# Refining a minibinder against a Euzebya polyketide cyclase family protein

The starting design is an 87-residue minibinder that lays its second and third helices across the strands of its target, a Euzebya protein annotated as polyketide cyclase / dehydrase and lipid transport.

Target sequence, possibly a single domain: MSGVASPTPLEAWDEVFVRCTRQQVNAVIVDPASWGVWWPGMVVEQLDDRRFDLTITARAPIPARHHLVVTVDRVRPRDKGLEFSVSGDLDGSGEFFHLDGPRGVVVNHLLRGTTSRRLPRIWLAAHRAIVRAGLTSLKDRMEGGLPPGTEPDRALLAHQAEEMRIFAQEVAQDLAEKAAMAAAAQDATSQPGEGG

Starting binder: RFFRLDDDQIREVEYYYYEYPPFFPKSSFFTSVDDFIGAVEAKVSLISRVRDGEGDDDERRFLRRRKSSPDNRRFIRFVIRLFRRRR

This is the structural model for those sequences.
């Protein structure tokens, strides 16, 4: 397919603070196959071991439907996020990077590249809204409604821990289901071809 | 290791959060001052680890990239100033 008509460099850097450990948040981010569990409007189809087809639909504040293929280039050691390449509506690269402190973790999302879409700055503004909705949902899921403030009581902390465990289990189950479906699809294509 | 802000540092962060909204880098969209305080602590912790030679290559690269961003440079100087006021 033809190249981008004008290489306007686009860059977005978004961050959210989540009251959890680096390990806890990385467990739900590190495999893009499960981003649809928490990222609103996100549908993911795994294409192979490292490539993931994303369709992201947003209604507000800017109606948008974005299509990207994410290729995982590197899973960072010690649960510090991942580096990826993107193609499709944006051609470039991105990363999740986690910075932890005594009260929680800053989840960074960086995205760089170029787009062939008309009005690239408007496309980026819509995409940043999509990313921020995802990061906000991630925060809400991890925090289980824990109020901001100095010291939540023991009951609130226990509730957060339980909601976080349920969320992590949901992600793990989604990954297992997708792995089972991929294995079944591979068996089906191999058997008809061999019999045939 | 983590760097925890003391009460005077927290009051300064709260002051800037409420009184000087342009101080926020464009990358940030925190909805509460408590989240902003936590994020500042995480960034000071990163800076402290890198300065003490405890940061890994990914952390050093990230900090260098963030320091070179015009949008973030003012905010990073504020974070460093908080670290210097420790005690």
């Amino acid at each position: 397919m033809s190249g981008v008509a004008s290489p306007t460099p686009l860059e977005a850097w978004d961050e959210v603070f989540v009251r959890c450990t680096r390990q806890q948040v990385n467990a739900v981010i590190v495999d893009p196959a499960s981003w649809g569990v928490w990222w609103p409007g996100m549908v993911v189809e795994q294409l192979d071991d490292r490539r993931f087809d994303l369709t992201i639909t947003a209604r507000a504040p800017i109606p948008a439907r974005h299509h990207l293929v994410v290729t995982v280039d590197r899973v960072r050691p010690r649960d510090k996020g991942l580096e990826f390449s993107v193609s499709g509506d944006l051609d470039g690269s991105g990363e999740f990077f986690h910075l932890d402190g005594p009260r929680g973790v800053v989840v960074n999302h960086l995205l760089r590249g170029t787009t062939s879409r008309r009005l690239p700055r408007i496309w980026l503004a819509a995409h940043r809204a999509i990313v921020r909705a995802g990061l906000t949902s991630l925060k809400d899921r991890m925090e289980g409604g824990l109020p901001p403030g100095t010291e939540p009581d023991r009951a609130l902390l226990a509730h957060q821990a339980e909601e976080m465990r349920i969320f992590a289990q949901e992600v793990a189950q989604d990954l297992a289901e997708k792995a089972a479906m991929a294995a079944a699809a591979q068996d089906a294509t191999s058997q008809p071809g061999e019999g045939g | 290791r983590f760097f925890r802000l003391d009460d005077d540092q927290i009051r300064e962060v709260e002051y800037y959060y409420y009184e000087y909204p342009p101080f926020f880098p464009k990358s940030s969209f925190f909805t509460s001052v408590d989240d902003f305080i936590g994020a500042v602590e995480a960034k000071v912790s990163l800076i402290s680890r890198v300065r003490d030679g405890e940061g890994d290559d990914d952390e050093r690269r990230f900090l260098r990239r963030r320091k070179s961003s015009p949008d973030n440079r003012r905010f990073i100087r504020f974070v460093i100033r908080l670290f210097r006021r420790r005690r």

All structures here are predicted, and every binding outcome is computed from them rather than measured.

In the middle of the interface, binder residues A42, L46 and F62 gather around target L99. Salt bridges surround them: binder D35 pairs with target K139, E41 with target R103, K43 with target E15, and D56 with target R78 and K80. Near the binder's N terminus, F2 rests against target D100, G101 and P102.

Every mutation is in the binder, and each variant is compared with the parent, the best design so far.

## Helix 2 and positions outside the interface

A42T leaves predicted binding about the same, and the parent stays. Alanine touches target L99 and D100. The larger threonine also reaches G101 and V106, with no evident benefit.

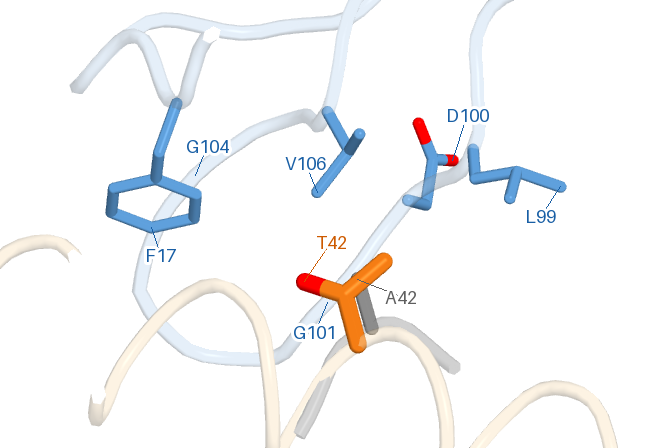
A42T near target L99, D100, G101 and V106, with the old side chain gray, the new one orange and target residues blue. Dashes in these pictures mark polar contacts in a single prediction; the text follows the consensus of the predictions, so the two can differ.

D35N is predicted to bind much more weakly. Aspartate lies against target F17 and pairs with K139. Asparagine, similar in shape but neutral, instead touches target V16 and hydrogen-bonds to the F17 backbone. The binder shifts and its F2 loses contact, suggesting that the charge helps hold the pose.

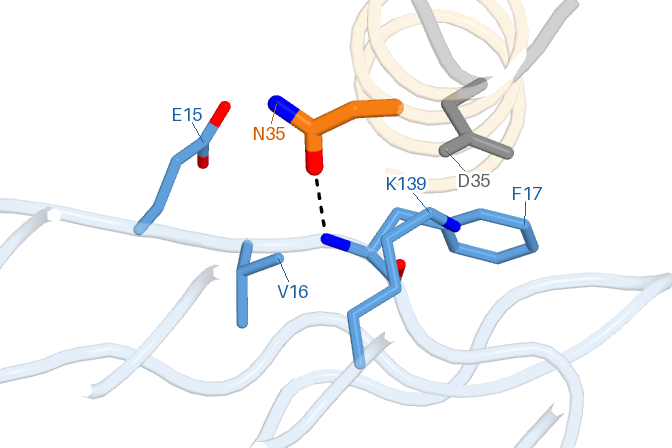
D35N with target E15, V16, F17 and K139, the old binder superimposed on the new pose.

With Q9E+D71E, the modelled interaction gets stronger. Neither position 9 in helix 1 nor loop position 71 contacts the target consistently, before or after. Binder R4 no longer sits near the like charge of target R103, but direct contacts do not explain the gain. Both mutations carry forward in the new parent.

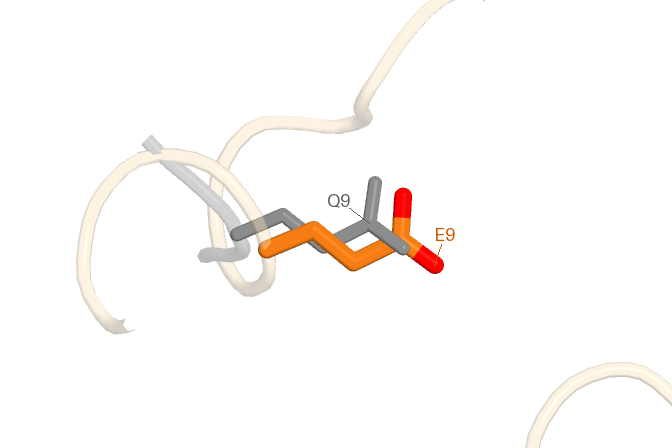
Q9E, with no target residue close enough to draw.

D35T+E41D is computed to be strongly unfavorable. In this parent, binder D35 bridges to both R19 and K139 of the target, and E41 to target R103. The variant removes one charge and shortens the reach of the other, but its placement is too uncertain for new contacts to be described.

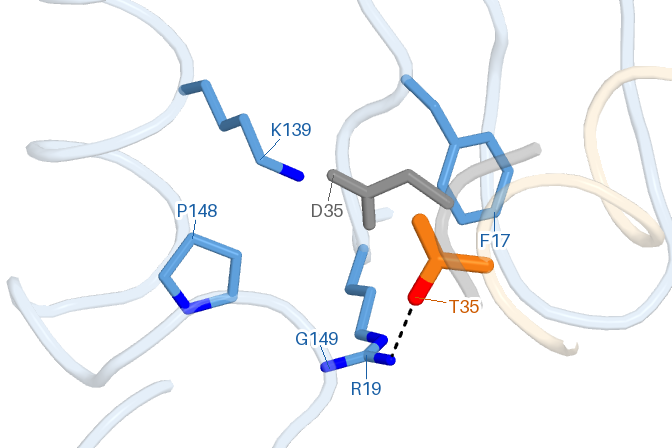
D35T with target F17, R19, K139, P148 and G149.

A42T, now made on the parent carrying Q9E+D71E, is predicted to weaken binding greatly. Threonine again adds target G101 and V106, but this time binder F2 lets go of target D100, G101 and P102. The local contacts do not explain why the two backgrounds differ, so tolerance in one parent should not be assumed in another.

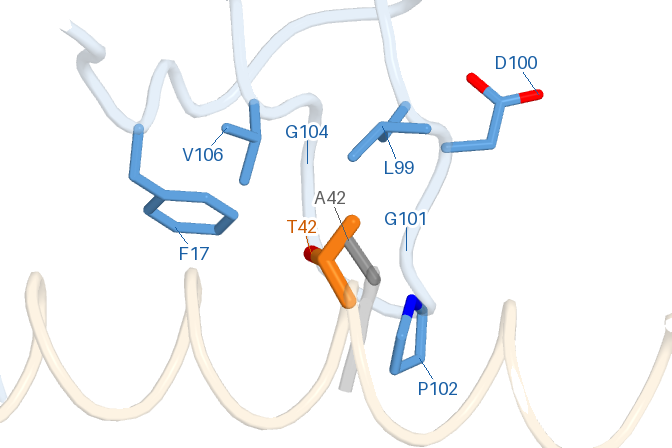
A42T beside target L99, D100, G101, P102 and V106.

A39Q+E41D is expected to hurt considerably. Binder A39 only grazes target F17 and V106, whereas glutamine presses against V106. Aspartate at 41 keeps the salt bridge to target R103 but no longer packs against it, and binder F30 leaves target E15 and F17. Added bulk at 39, shorter reach at 41, or both could be responsible.

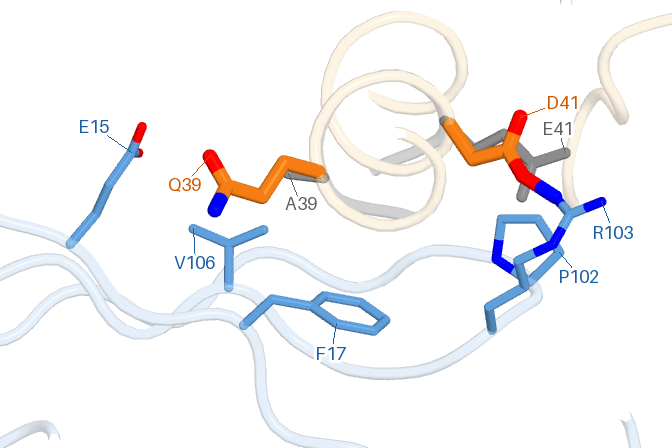
A39Q+E41D with target E15, F17, P102, R103 and V106.

R4Y+E41G makes the modelled interaction much weaker. Glycine has no side chain to meet target P102 and R103, and generally destabilizes helices. Binder loop position 4 trades target P102 for L156. The pose moves, and new contacts, including a bridge from binder D34 to target R19, apparently fail to compensate.

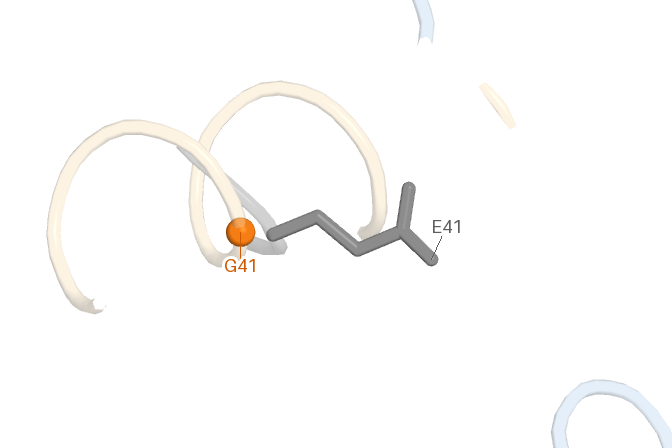
E41G, with the old binder superimposed on the new pose and no target residue near enough to draw.

## Helix 3 and the loop leading into it

D56E is predicted to bind far more weakly. The longer acid keeps both salt bridges from this loop to target R78 and K80, so its own contacts offer no explanation. Elsewhere, binder F2 loses target D100 and G101, and binder R4 loses target P102.

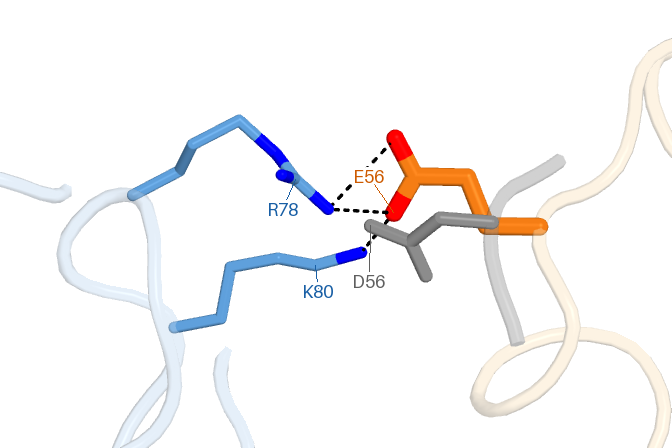
D56E beside target R78 and K80.

S32N+F62I is computed to be unfavorable. The ring of binder F62 spans target W13, F97, L99 and N108, while the smaller isoleucine retains only F97. Loop position 32 also loosens its contact with target P148. Reduced coverage of the aromatic patch is a plausible cause, though neither mutation is tested alone.

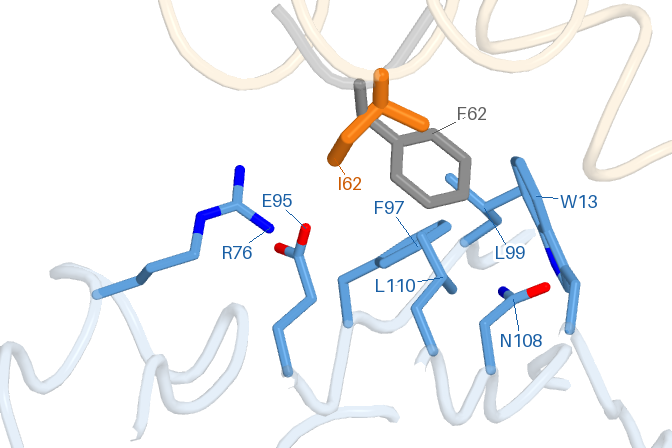
F62I among target W13, F97, L99, N108 and L110.

## The target-facing side of helix 2

For S27Q+E41L, the modelled interaction gets weaker. Leucine still lies against target P102 and R103 but cannot form glutamate's salt bridge, and binder F2 disengages. Loop position 27, without a lasting contact in the parent, now just brushes target R128 and R132. The pair suggests that packing at 41 may not substitute for charge.

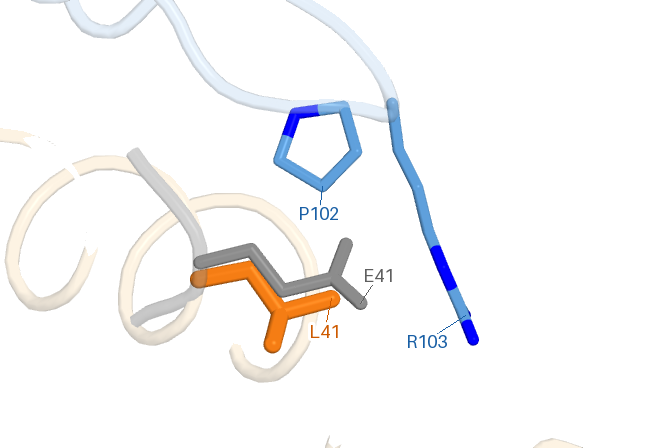
E41L next to target P102 and R103.

I37E+E41W is predicted to weaken binding sharply. Both positions lose target R103: a glancing contact at 37, and packing plus the salt bridge at 41. Tryptophan touches only target P102. Binder F29 gains contacts, but these seem not to offset the losses around the target loop.

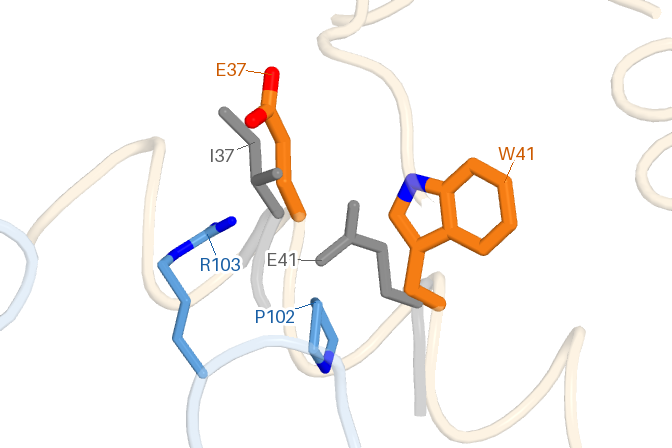
I37E+E41W with target P102 and R103.

A42P is expected to hurt badly. Like threonine, proline extends alanine's contacts to target G101 and V106, while binder F30 comes away from target E15 and F17. Proline lacks the backbone NH used in helical hydrogen bonding, so strain in helix 2 may add to any crowding.

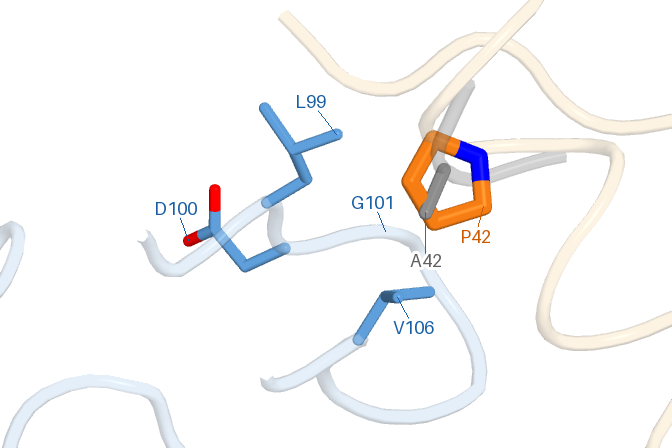
A42P against target L99, D100, G101 and V106.

A39G is predicted to bind more weakly. Alanine and glycine both skim target F17 and V106, but binder A42 loses its contact with target D100. Glycine's flexibility may make this stretch of helix less steady.

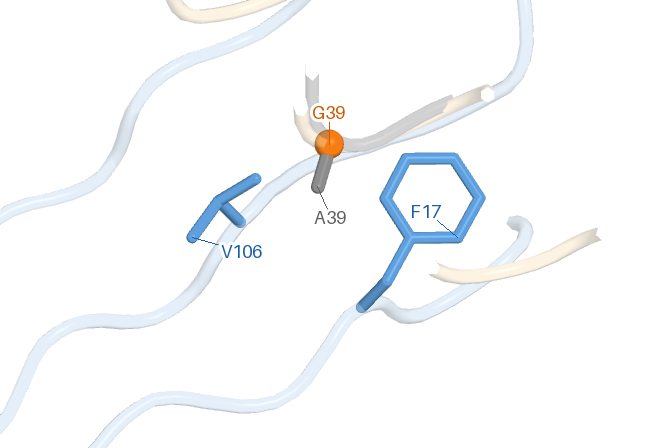
A39G near target F17 and V106.

D34L+A39F is computed to be highly unfavorable. Leucine gives up aspartate's hydrogen bond to the backbone of target G149 and touches P148 instead. Phenylalanine reaches target E15, V16, F17 and V106, yet the binder shifts and its F2 detaches. The ring may need more room than the parent's pose allows, although the lost hydrogen bond could also matter.

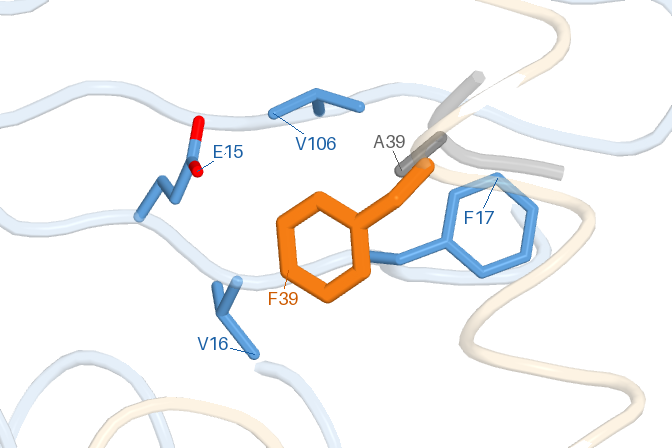
A39F among target E15, V16, F17 and V106.

With D35L, the modelled interaction gets much weaker. Leucine preserves the contact with target F17 and lies against R19, but the bridges to R19 and K139 disappear, as does packing by binder F30. Together with D35N, this points to negative charge as the useful property at 35.

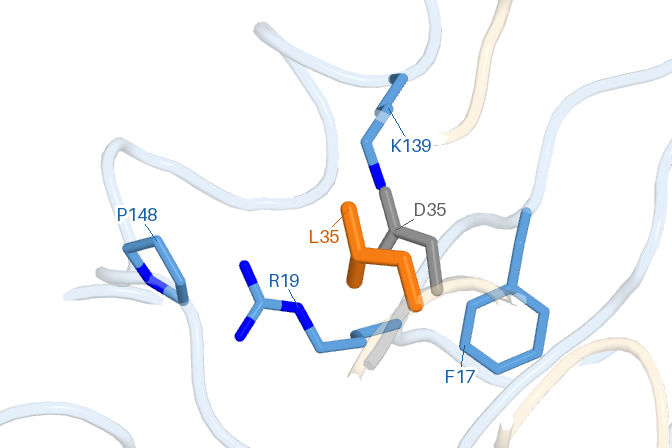
D35L with target F17, R19, K139 and P148.

E41R brings a large drop in predicted binding. Arginine still touches target P102, but it puts a positive charge where glutamate paired with R103. The pose changes and binder F2 loses its hold, consistent with attraction giving way to repulsion.

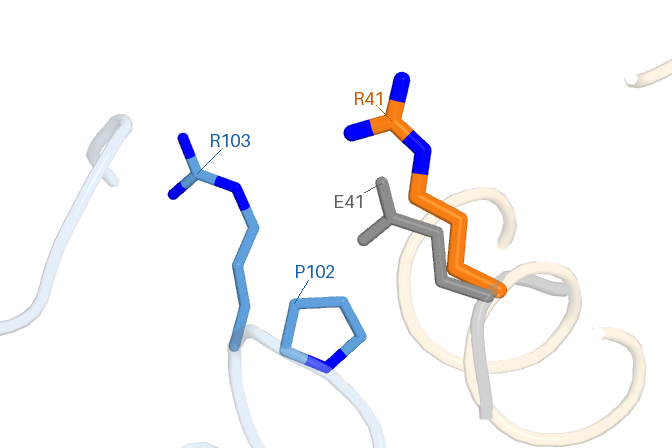
E41R beside target P102 and R103.

K43Y is predicted to bind more tightly and is kept. Lysine forms a salt bridge with target E15. Tyrosine retains that partner through a hydrogen bond, adds another to target N108 and rests against L99. A ring tipped with a hydroxyl seems to suit this partly polar, partly hydrophobic surface. Binder S69 also gains a hydrogen bond to target E11, although binder A42 and F62 lose target D100 and L99, respectively.

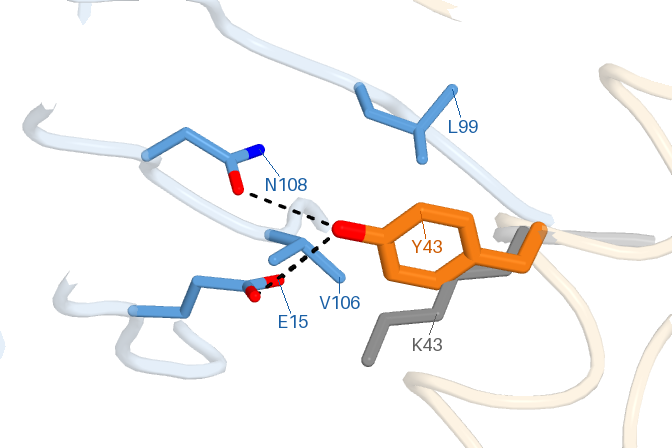
K43Y with target E15, L99, V106 and N108.

## The interface as a whole

The best design overall carries Q9E+K43Y+D71E: RFFRLDDDEIREVEYYYYEYPPFFPKSSFFTSVDDFIGAVEAYVSLISRVRDGEGDDDERRFLRRRKSSPENRRFIRFVIRLFRRRR

It is predicted to bind more tightly than the start, and its interface is modelled with confidence. In this complex, binder E71 touches target W13 and pairs with R128, contacts it lacks when first introduced.

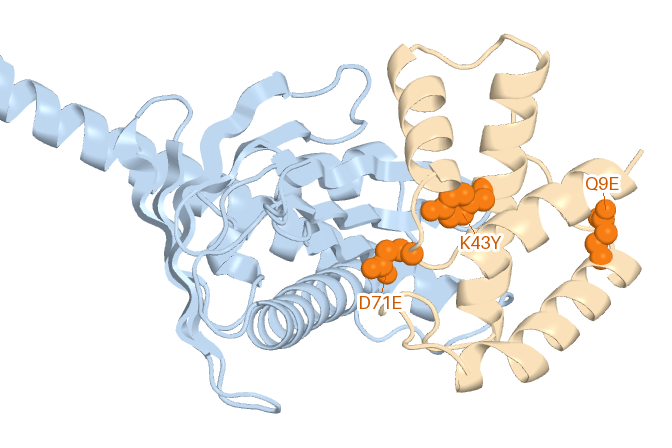
The whole final complex, target pale blue and binder pale orange, with the side chains of Q9E+K43Y+D71E as orange spheres.

The predictions favor a binder whose acidic side chains meet the target's basic ones. The clearest cases are aspartate at 35, facing target R19 and K139, and glutamate at 41, facing target R103. Binder D56, D58 and E59 serve the basic patch around target R74, R76 and K80, with aspartate preferred over glutamate at 56.

Across the target's strands, the models favor tyrosine at 43 for combined packing and hydrogen bonding, alanine at 39 and 42, and probably phenylalanine at 62 over target W13 and F97. They argue against neutralizing 35, removing or reversing the charge at 41, placing glycine or proline in helix 2, and enlarging the two alanines, though larger residues at 39 appear only in paired mutations. Many variants with weaker predicted binding also dislodge binder F2 or F30, so a new local contact is best weighed against what the rest of the interface loses.